A methionine on a strand just past a proline-glycine loop was the most distinctive residue of this site on a DUF3060 domain-containing protein from Deinococcus. Its flexible, nonpolar side chain lay where the VH and VL domains of an antibody Fv came together. All structures and outcomes described here were computed, and none was tested by experiment.

Target: MNLRTSRMAALLGTLLGGTFLSLGSAQVVTMTLPGMGQMMSGTDGQRTLTCNNDAVTLSGSNNQLTLKGSCTQVVVNGNKNVVKVATVGQIVVHGNQNTVSWSRSLKGTAPVVKQSGSGNKVGKQ

Starting Fv: VH: QVQLQESGPGLVKPSQTLSLTCSFSGFSLSDIENEVGWIRQPSGKGLEWLAHINYKDEKYYNPSLKSRLTISKDTSKNQVSLKITSVTAADTAVYFCARISRVVLAIDSWGQGTLVTVSS VL: DIQMTQSTSSLSASVGDRVTITCRASQSVYGALNWYQQKPGKAVKLLIYWASNLQSGVPSRFSGSGSGTDYTLTISSLQQEDFATYFCQQIYDYPYTFGQGTKLEIK

Here is the predicted structure of the unmutated complex.
């Protein structure tokens, strides 16, 4: 039986005004966007990020994202993404068949949730 | 529906301060998904990003112009203002305000623009 | 600043043509690239966000592709209303610079 292993590539780069933190499995990029928080973009990726009281945006398909710390906002744009977030203020989902689970609300008993598209699930763990 | 409208002086003399106001409706800067920015287009030239402001009153400026720019907001009036000090003829342009959507990370609504001419 | 180059400033085409407009960044922008349409007397419209995502309400004949430094906007079958100027914009690093534009004209 042949086992196929995906090679994970880590690329740490520092650019003027922008930073990308890592390149994980093929087709996935993470970066810091000035004034817009952190971003993960790609397909079939798996990442763990720490929010640091800022926003995180996931764009793409079939990604798994674990968010530690406190996030002011989590945005999911795409399809079939799975996101687990520790503490969050707002969750925005645009697309189809995404799942977002959260543990604690940054304010009050539950985060503000906005959704568009079909088949999305947003709820407490 | 989202609408943005720029207002400004039309004509400004060199060395003066250019003041612009964006009045908008259909969204609020108290909502973290919305940011407002300013872009300009000199006649026959490309678009130049100037500044933007978010719901937390964090302000970001084009580094090449930062010493001359001031952006501010009045969330209760749905207004964002831009000031440009020490203007020259190079500041003659159409000025746009725009909503930046954090959902799509793009400008999803633009004003129609207002022309500002810097002339003696 | 990241320079965005649209090497073709003007492009002539006929209704029904497939049209491709290119945009090159001076460094990789990792898909953080948007496309806009500007017509005289009209508000600028967002067409494509994040290289390949079609904005709501934009006709499906528009598509975007690319990665790294090289990006394209494609109109699969040009319509009369598509004669306009098209701009790319990177949002990878501040300031969020634009290409100089490509004017699409009727042949």

Numbering is sequential along each chain. Antibody residues carry VH or VL, and unprefixed residues belong to the target.

At the start, VH R102, VH L105 and VL Y96 surrounded that methionine, M36. Aromatic VL side chains covered V29, M31, P34 and M39, while VH D31 and VH E33 formed salt bridges with K114. Each mutant was made from, and compared with, the best design so far, called the reference.

## Mutant 1: CDR-L3

VL I91→L + VL D93→Q left predicted affinity about level, and the starting Fv remained the reference. The isoleucine had grazed L33, whereas leucine rested against M36. Glutamine gave up the aspartate's faint contact with P34. Extra nonpolar contact, here and near the target's N-terminus, brought no net benefit.

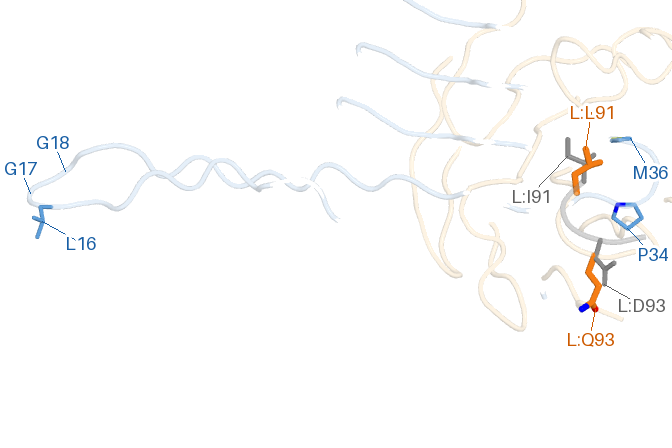
VL I91→L + VL D93→Q near P34 and M36, with old side chains gray, new ones orange and target residues blue. The close-ups each come from a single predicted structure, whose polar contacts are dashed; the text counts only contacts that most of the models share.

## Mutant 2: CDR-L1 and CDR-L3

With VL G31→V + VL Y96→W, computed binding went up, and this mutant became the reference. Valine just reached M39, where glycine had made no lasting contact. Tryptophan stayed against M36 but lacked the tyrosine's hydrogen bond to the P34 backbone. Elsewhere, VH V103 left H94 and gained a backbone hydrogen bond to N77, and VL W50 met T57. The broader ring may have suited the methionine, although neither replacement was tested alone.

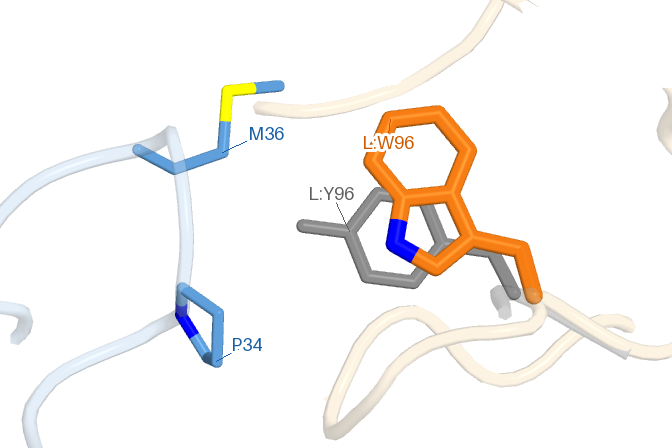
VL Y96→W beside P34 and M36.

## Mutant 3: Two VL tyrosines

Predicted affinity fell with VL Y30→F + VL Y94→L, and the pair was dropped. In CDR-L1, phenylalanine kept M31 and exchanged L3 for V29. In CDR-L3, leucine still lay against P34 but had no hydroxyl to bond with its backbone, a plausible source of the loss.

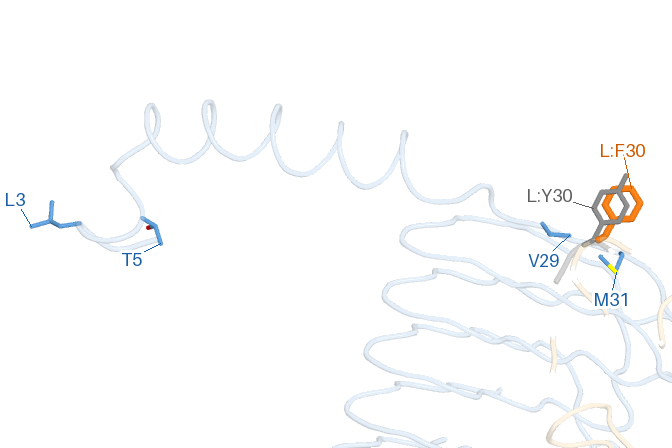
VL Y30→F with L3, V29 and M31.

## Mutant 4: CDR-H3 and the VL framework

VH V103→L + VL Y49→R had a strongly negative predicted effect and was discarded. In the reference, the valine sat against V92 with its backbone bonded to N77, which the tyrosine also brushed. The mutant could not be placed reliably on the target, so crowding by leucine or a poorly accommodated arginine remained conjecture.

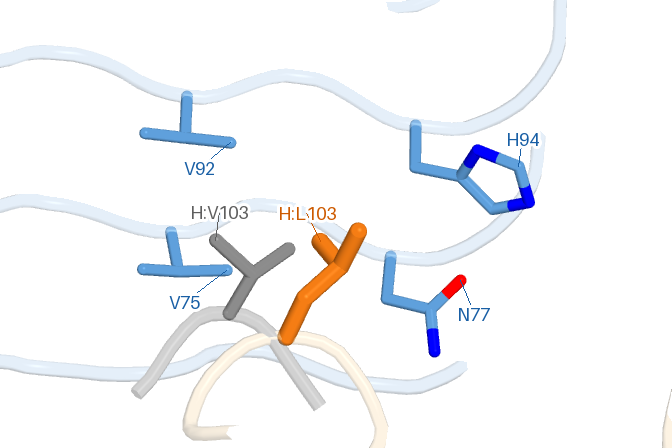
VH V103→L with V75, N77, V92 and H94.

## Mutant 5: CDR-H3 and CDR-L3

For VH R102→M + VL Y92→K, predicted affinity rose sharply, and both were carried forward. Methionine preserved the packing against M36 while giving up the arginine's hydrogen bonds to the G35 and M36 backbone. Lysine only skimmed M31, L33 and P34, where tyrosine had covered M1, L3 and M31, and VL W50 gained S41. Burying a neutral side chain beside M36 may have cost less than stripping water from arginine, but the contributions of the two replacements were not separated.

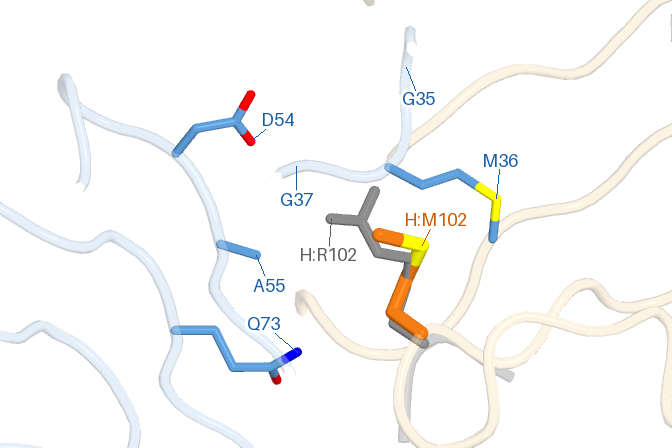
VH R102→M near G35, M36 and A55.

## Mutant 6: A hydroxyl and a methyl

VL Y30→F + VL I91→V sent computed binding far down, leaving the reference in place. Phenylalanine lay on M31 as tyrosine had, and valine, like isoleucine, lightly touched L33 and M36. VL W50 lost S41, but the contacts scarcely explained so large a fall.

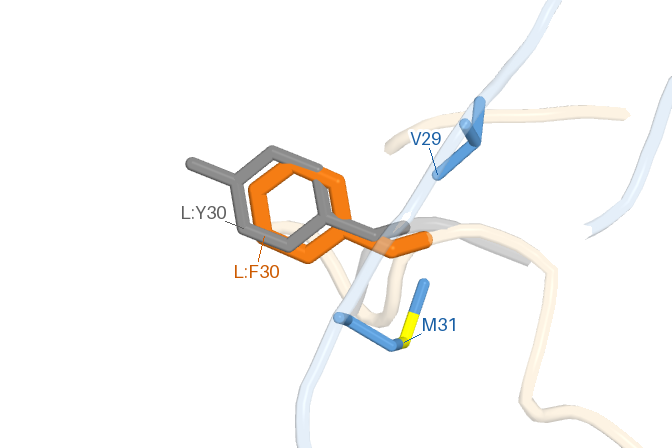
VL Y30→F beside V29 and M31.

## Mutant 7: Branched side chains

The predicted effect of VH L105→I + VL K92→L was strongly negative, so the reference stood. In CDR-H3, isoleucine retained the leucine's contacts with M36 and T57. The new VL leucine settled against M31, which lysine had only skimmed. Meanwhile VL W50 moved from T57 and S59 to L33, and VL Y94 lost G35, suggesting that local packing came at the expense of the wider fit.

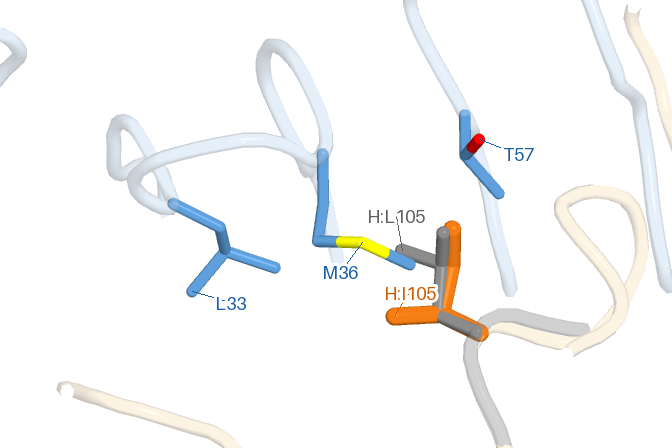
VH L105→I with L33, M36 and T57, the old binder superimposed on the new pose.

## Mutant 8: CDR-H1 and CDR-H3

VH E33→T + VH L105→I raised predicted affinity and became the reference. Threonine surrendered the glutamate's salt bridge to K114 and sat loosely among Q73, Q90, V92 and K114. Isoleucine kept M36 and traded T57 for L33, a more hydrophobic partner. VH H52 also closed onto M36, and VL V31 onto V29. Better nonpolar packing may have outweighed the lost ion pair. Since mutant 7 shared this isoleucine, suspicion for that earlier loss shifted toward VL K92→L.

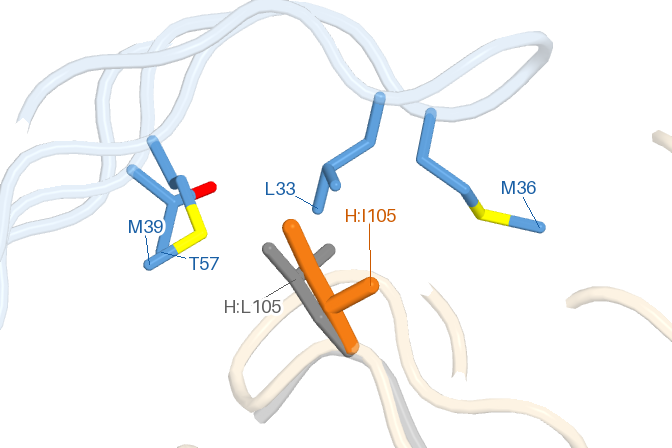
VH L105→I among L33, M36, M39 and T57.

## Mutant 9: An acid and an amide

Computed binding went down steeply with VH T33→D + VL K92→Q, and neither was kept. Aspartate turned the threonine's loose contacts into a hydrogen bond with Q90 and a salt bridge with K114. Glutamine, like lysine, only grazed the stretch around L33 and P34. These contacts did not account for the fall; the cost of desolvating aspartate or the loss of the lysine's charge might have.

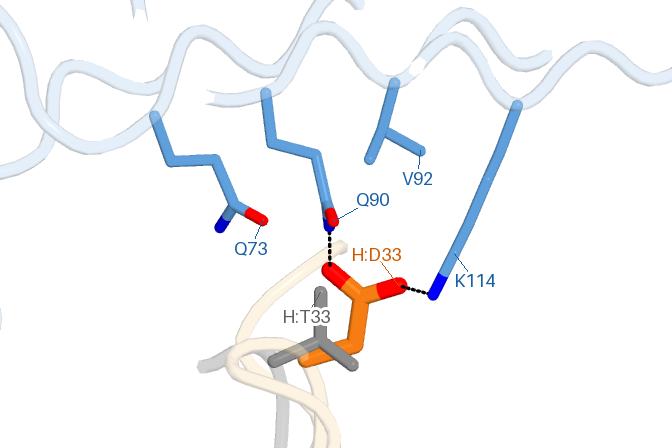
VH T33→D with Q73, Q90, V92 and K114.

## Mutant 10: CDR-H1 and CDR-H2

VH I32→L + VH E58→K had an essentially neutral predicted effect and was not adopted. Isoleucine had rested on T72 and Q73; leucine lay against Q90 and bonded to Q73 through its backbone. Neither residue at VH 58 engaged the target steadily. New hydrogen bonds from CDR-H2 to G35 and D54 may have been offset as VH H52 left M36 and VH V103 left V92.

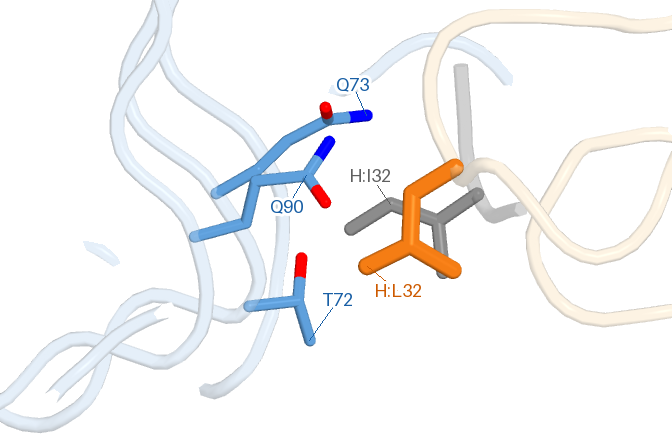
VH I32→L beside T72, Q73 and Q90.

## Mutant 11: CDR-H1 and CDR-L2

Predicted affinity hardly moved with VH I32→L + VL N53→M, and the reference was unchanged. Leucine again exchanged packing on T72 and Q73 for a backbone hydrogen bond to Q73. Methionine lay against S59, to which asparagine had been hydrogen-bonded. Both positions appeared to tolerate a different kind of contact.

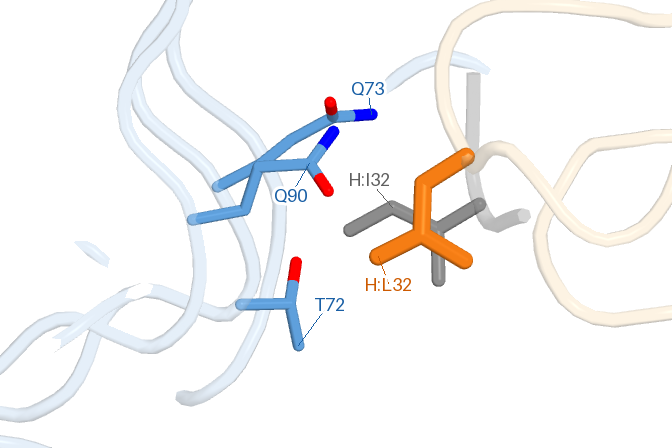
VH I32→L with T72, Q73 and Q90.

## Mutant 12: Both CDR3 loops

After VH M102→R + VL I91→L, predicted affinity fell a long way, and the pair was set aside. Arginine lay against M36, as methionine had, and recovered a hydrogen bond to the G35 backbone, but VH H52, VL V31 and VL W50 lost packing. Leucine, like isoleucine, merely brushed L33. As that leucine had been tolerated in mutant 1, arginine was the likelier cause, in agreement with mutant 5.

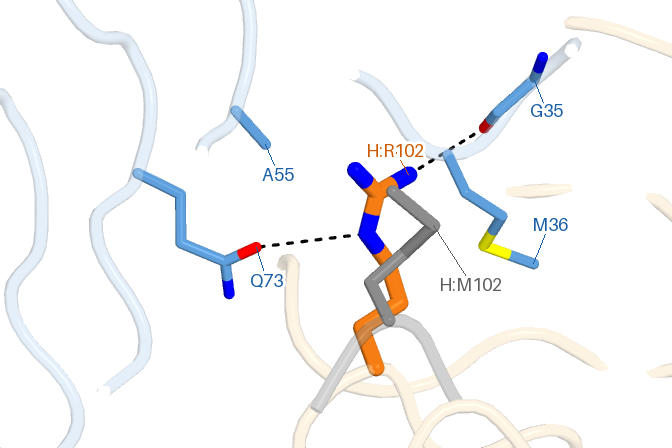
VH M102→R near G35, M36, A55 and Q73.

## Mutant 13: CDR-L1 and the VL framework

VL Y30→A + VL Y49→F left computed binding much the same and was not carried forward. Alanine still reached M31, suggesting that a ring was dispensable there. Phenylalanine stayed near S59 without the tyrosine's hydrogen bond. A new contact between VH E35 and M36 may have provided some compensation.

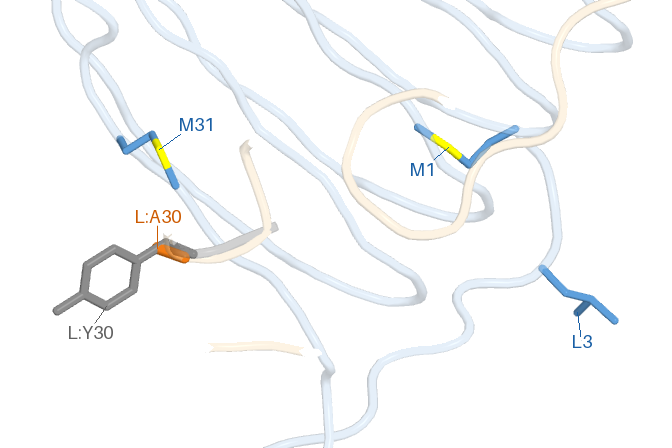
VL Y30→A with M1, L3 and M31.

## Mutant 14: Within CDR-H3

The predicted effect of VH I100→E + VH V103→L was negative, and the reference held. Isoleucine had packed against M36, whereas glutamate found no stable partner on the target. Leucine kept the valine's contacts with V75, V92 and N77 but lost H94. Either a charge in place of nonpolar packing or a poorer fit of leucine against the strands could have been responsible.

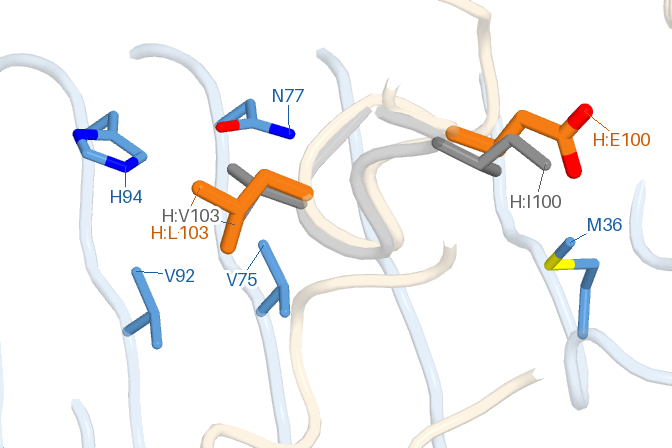
VH I100→E + VH V103→L with M36, V75, N77, V92 and H94.

## Mutant 15: A proline and a leucine

With VH T33→P + VL K92→L, computed binding went down markedly, and both were rejected. Proline retained only the threonine's light contacts with Q73 and Q90. Leucine packed against M1 and M31, leaving the lysine's place near L33 and P34, while VL Y30 lost M31 and VL V31 lost V29. It may have displaced its neighbours, though proline could also have strained CDR-H1.

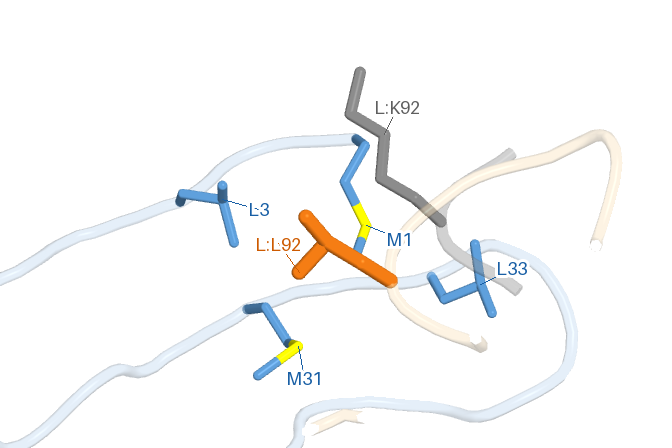
VL K92→L with M1, L3, M31 and L33.

## Mutant 16: Smaller residues in CDR-L1

VL Y30→G + VL V31→S lowered predicted affinity and was not retained. Glycine only grazed M31, which tyrosine had covered, and serine lost the valine's hold on V29. VL W50 shifted toward M31 and L33, apparently without making up for the nonpolar surface removed.

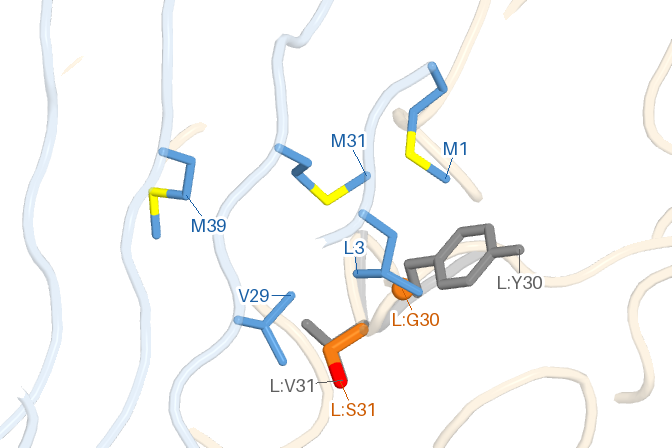
VL Y30→G + VL V31→S near V29, M31 and M39.

## The resulting Fv

Mutant 8 was the best design overall, with predicted affinity far above that of the start. It carried VH E33→T + VH R102→M + VH L105→I + VL G31→V + VL Y92→K + VL Y96→W.

Final Fv: VH: QVQLQESGPGLVKPSQTLSLTCSFSGFSLSDITNEVGWIRQPSGKGLEWLAHINYKDEKYYNPSLKSRLTISKDTSKNQVSLKITSVTAADTAVYFCARISMVVIAIDSWGQGTLVTVSS VL: DIQMTQSTSSLSASVGDRVTITCRASQSVYVALNWYQQKPGKAVKLLIYWASNLQSGVPSRFSGSGSGTDYTLTISSLQQEDFATYFCQQIKDYPWTFGQGTKLEIK

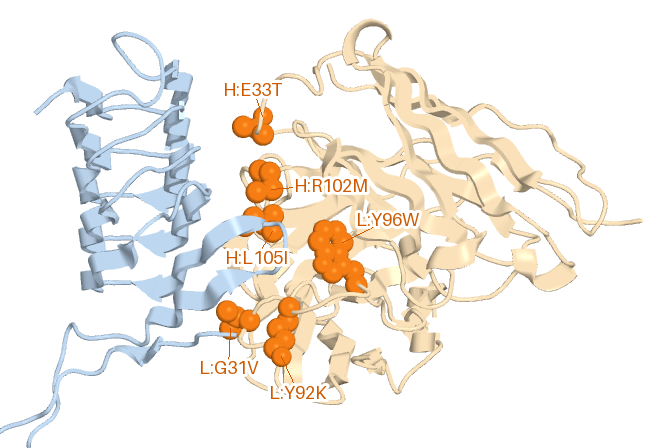
The final complex, with the target pale blue, the binder pale orange and side chains that differ from the start as orange spheres.

## What the site favored

Because replacements came in pairs, preferences at single positions remained inferences. The predictions chiefly favored a nonpolar enclosure for M36, formed by VH I100, VH M102, VH I105 and VL W96, with VH H52 alongside. On one flank, a compact valine at VH 103 fitted V75, V92 and H94, and acidic VH D31 paired with K114. On the other, VL W50 spanned M39, S41, T57 and S59, the VL Y94 hydroxyl reached the P34 backbone, and nonpolar surface at VL 30 and VL 31 covered M31 and V29.

The predictions also favored lysine at VL 92, despite its sparse contacts. They disfavored designs with charge at VH 100 or VH 102, leucine at VH 103, or phenylalanine or glycine at VL 30, and an added salt bridge or hydrogen bond was no assurance of higher predicted affinity.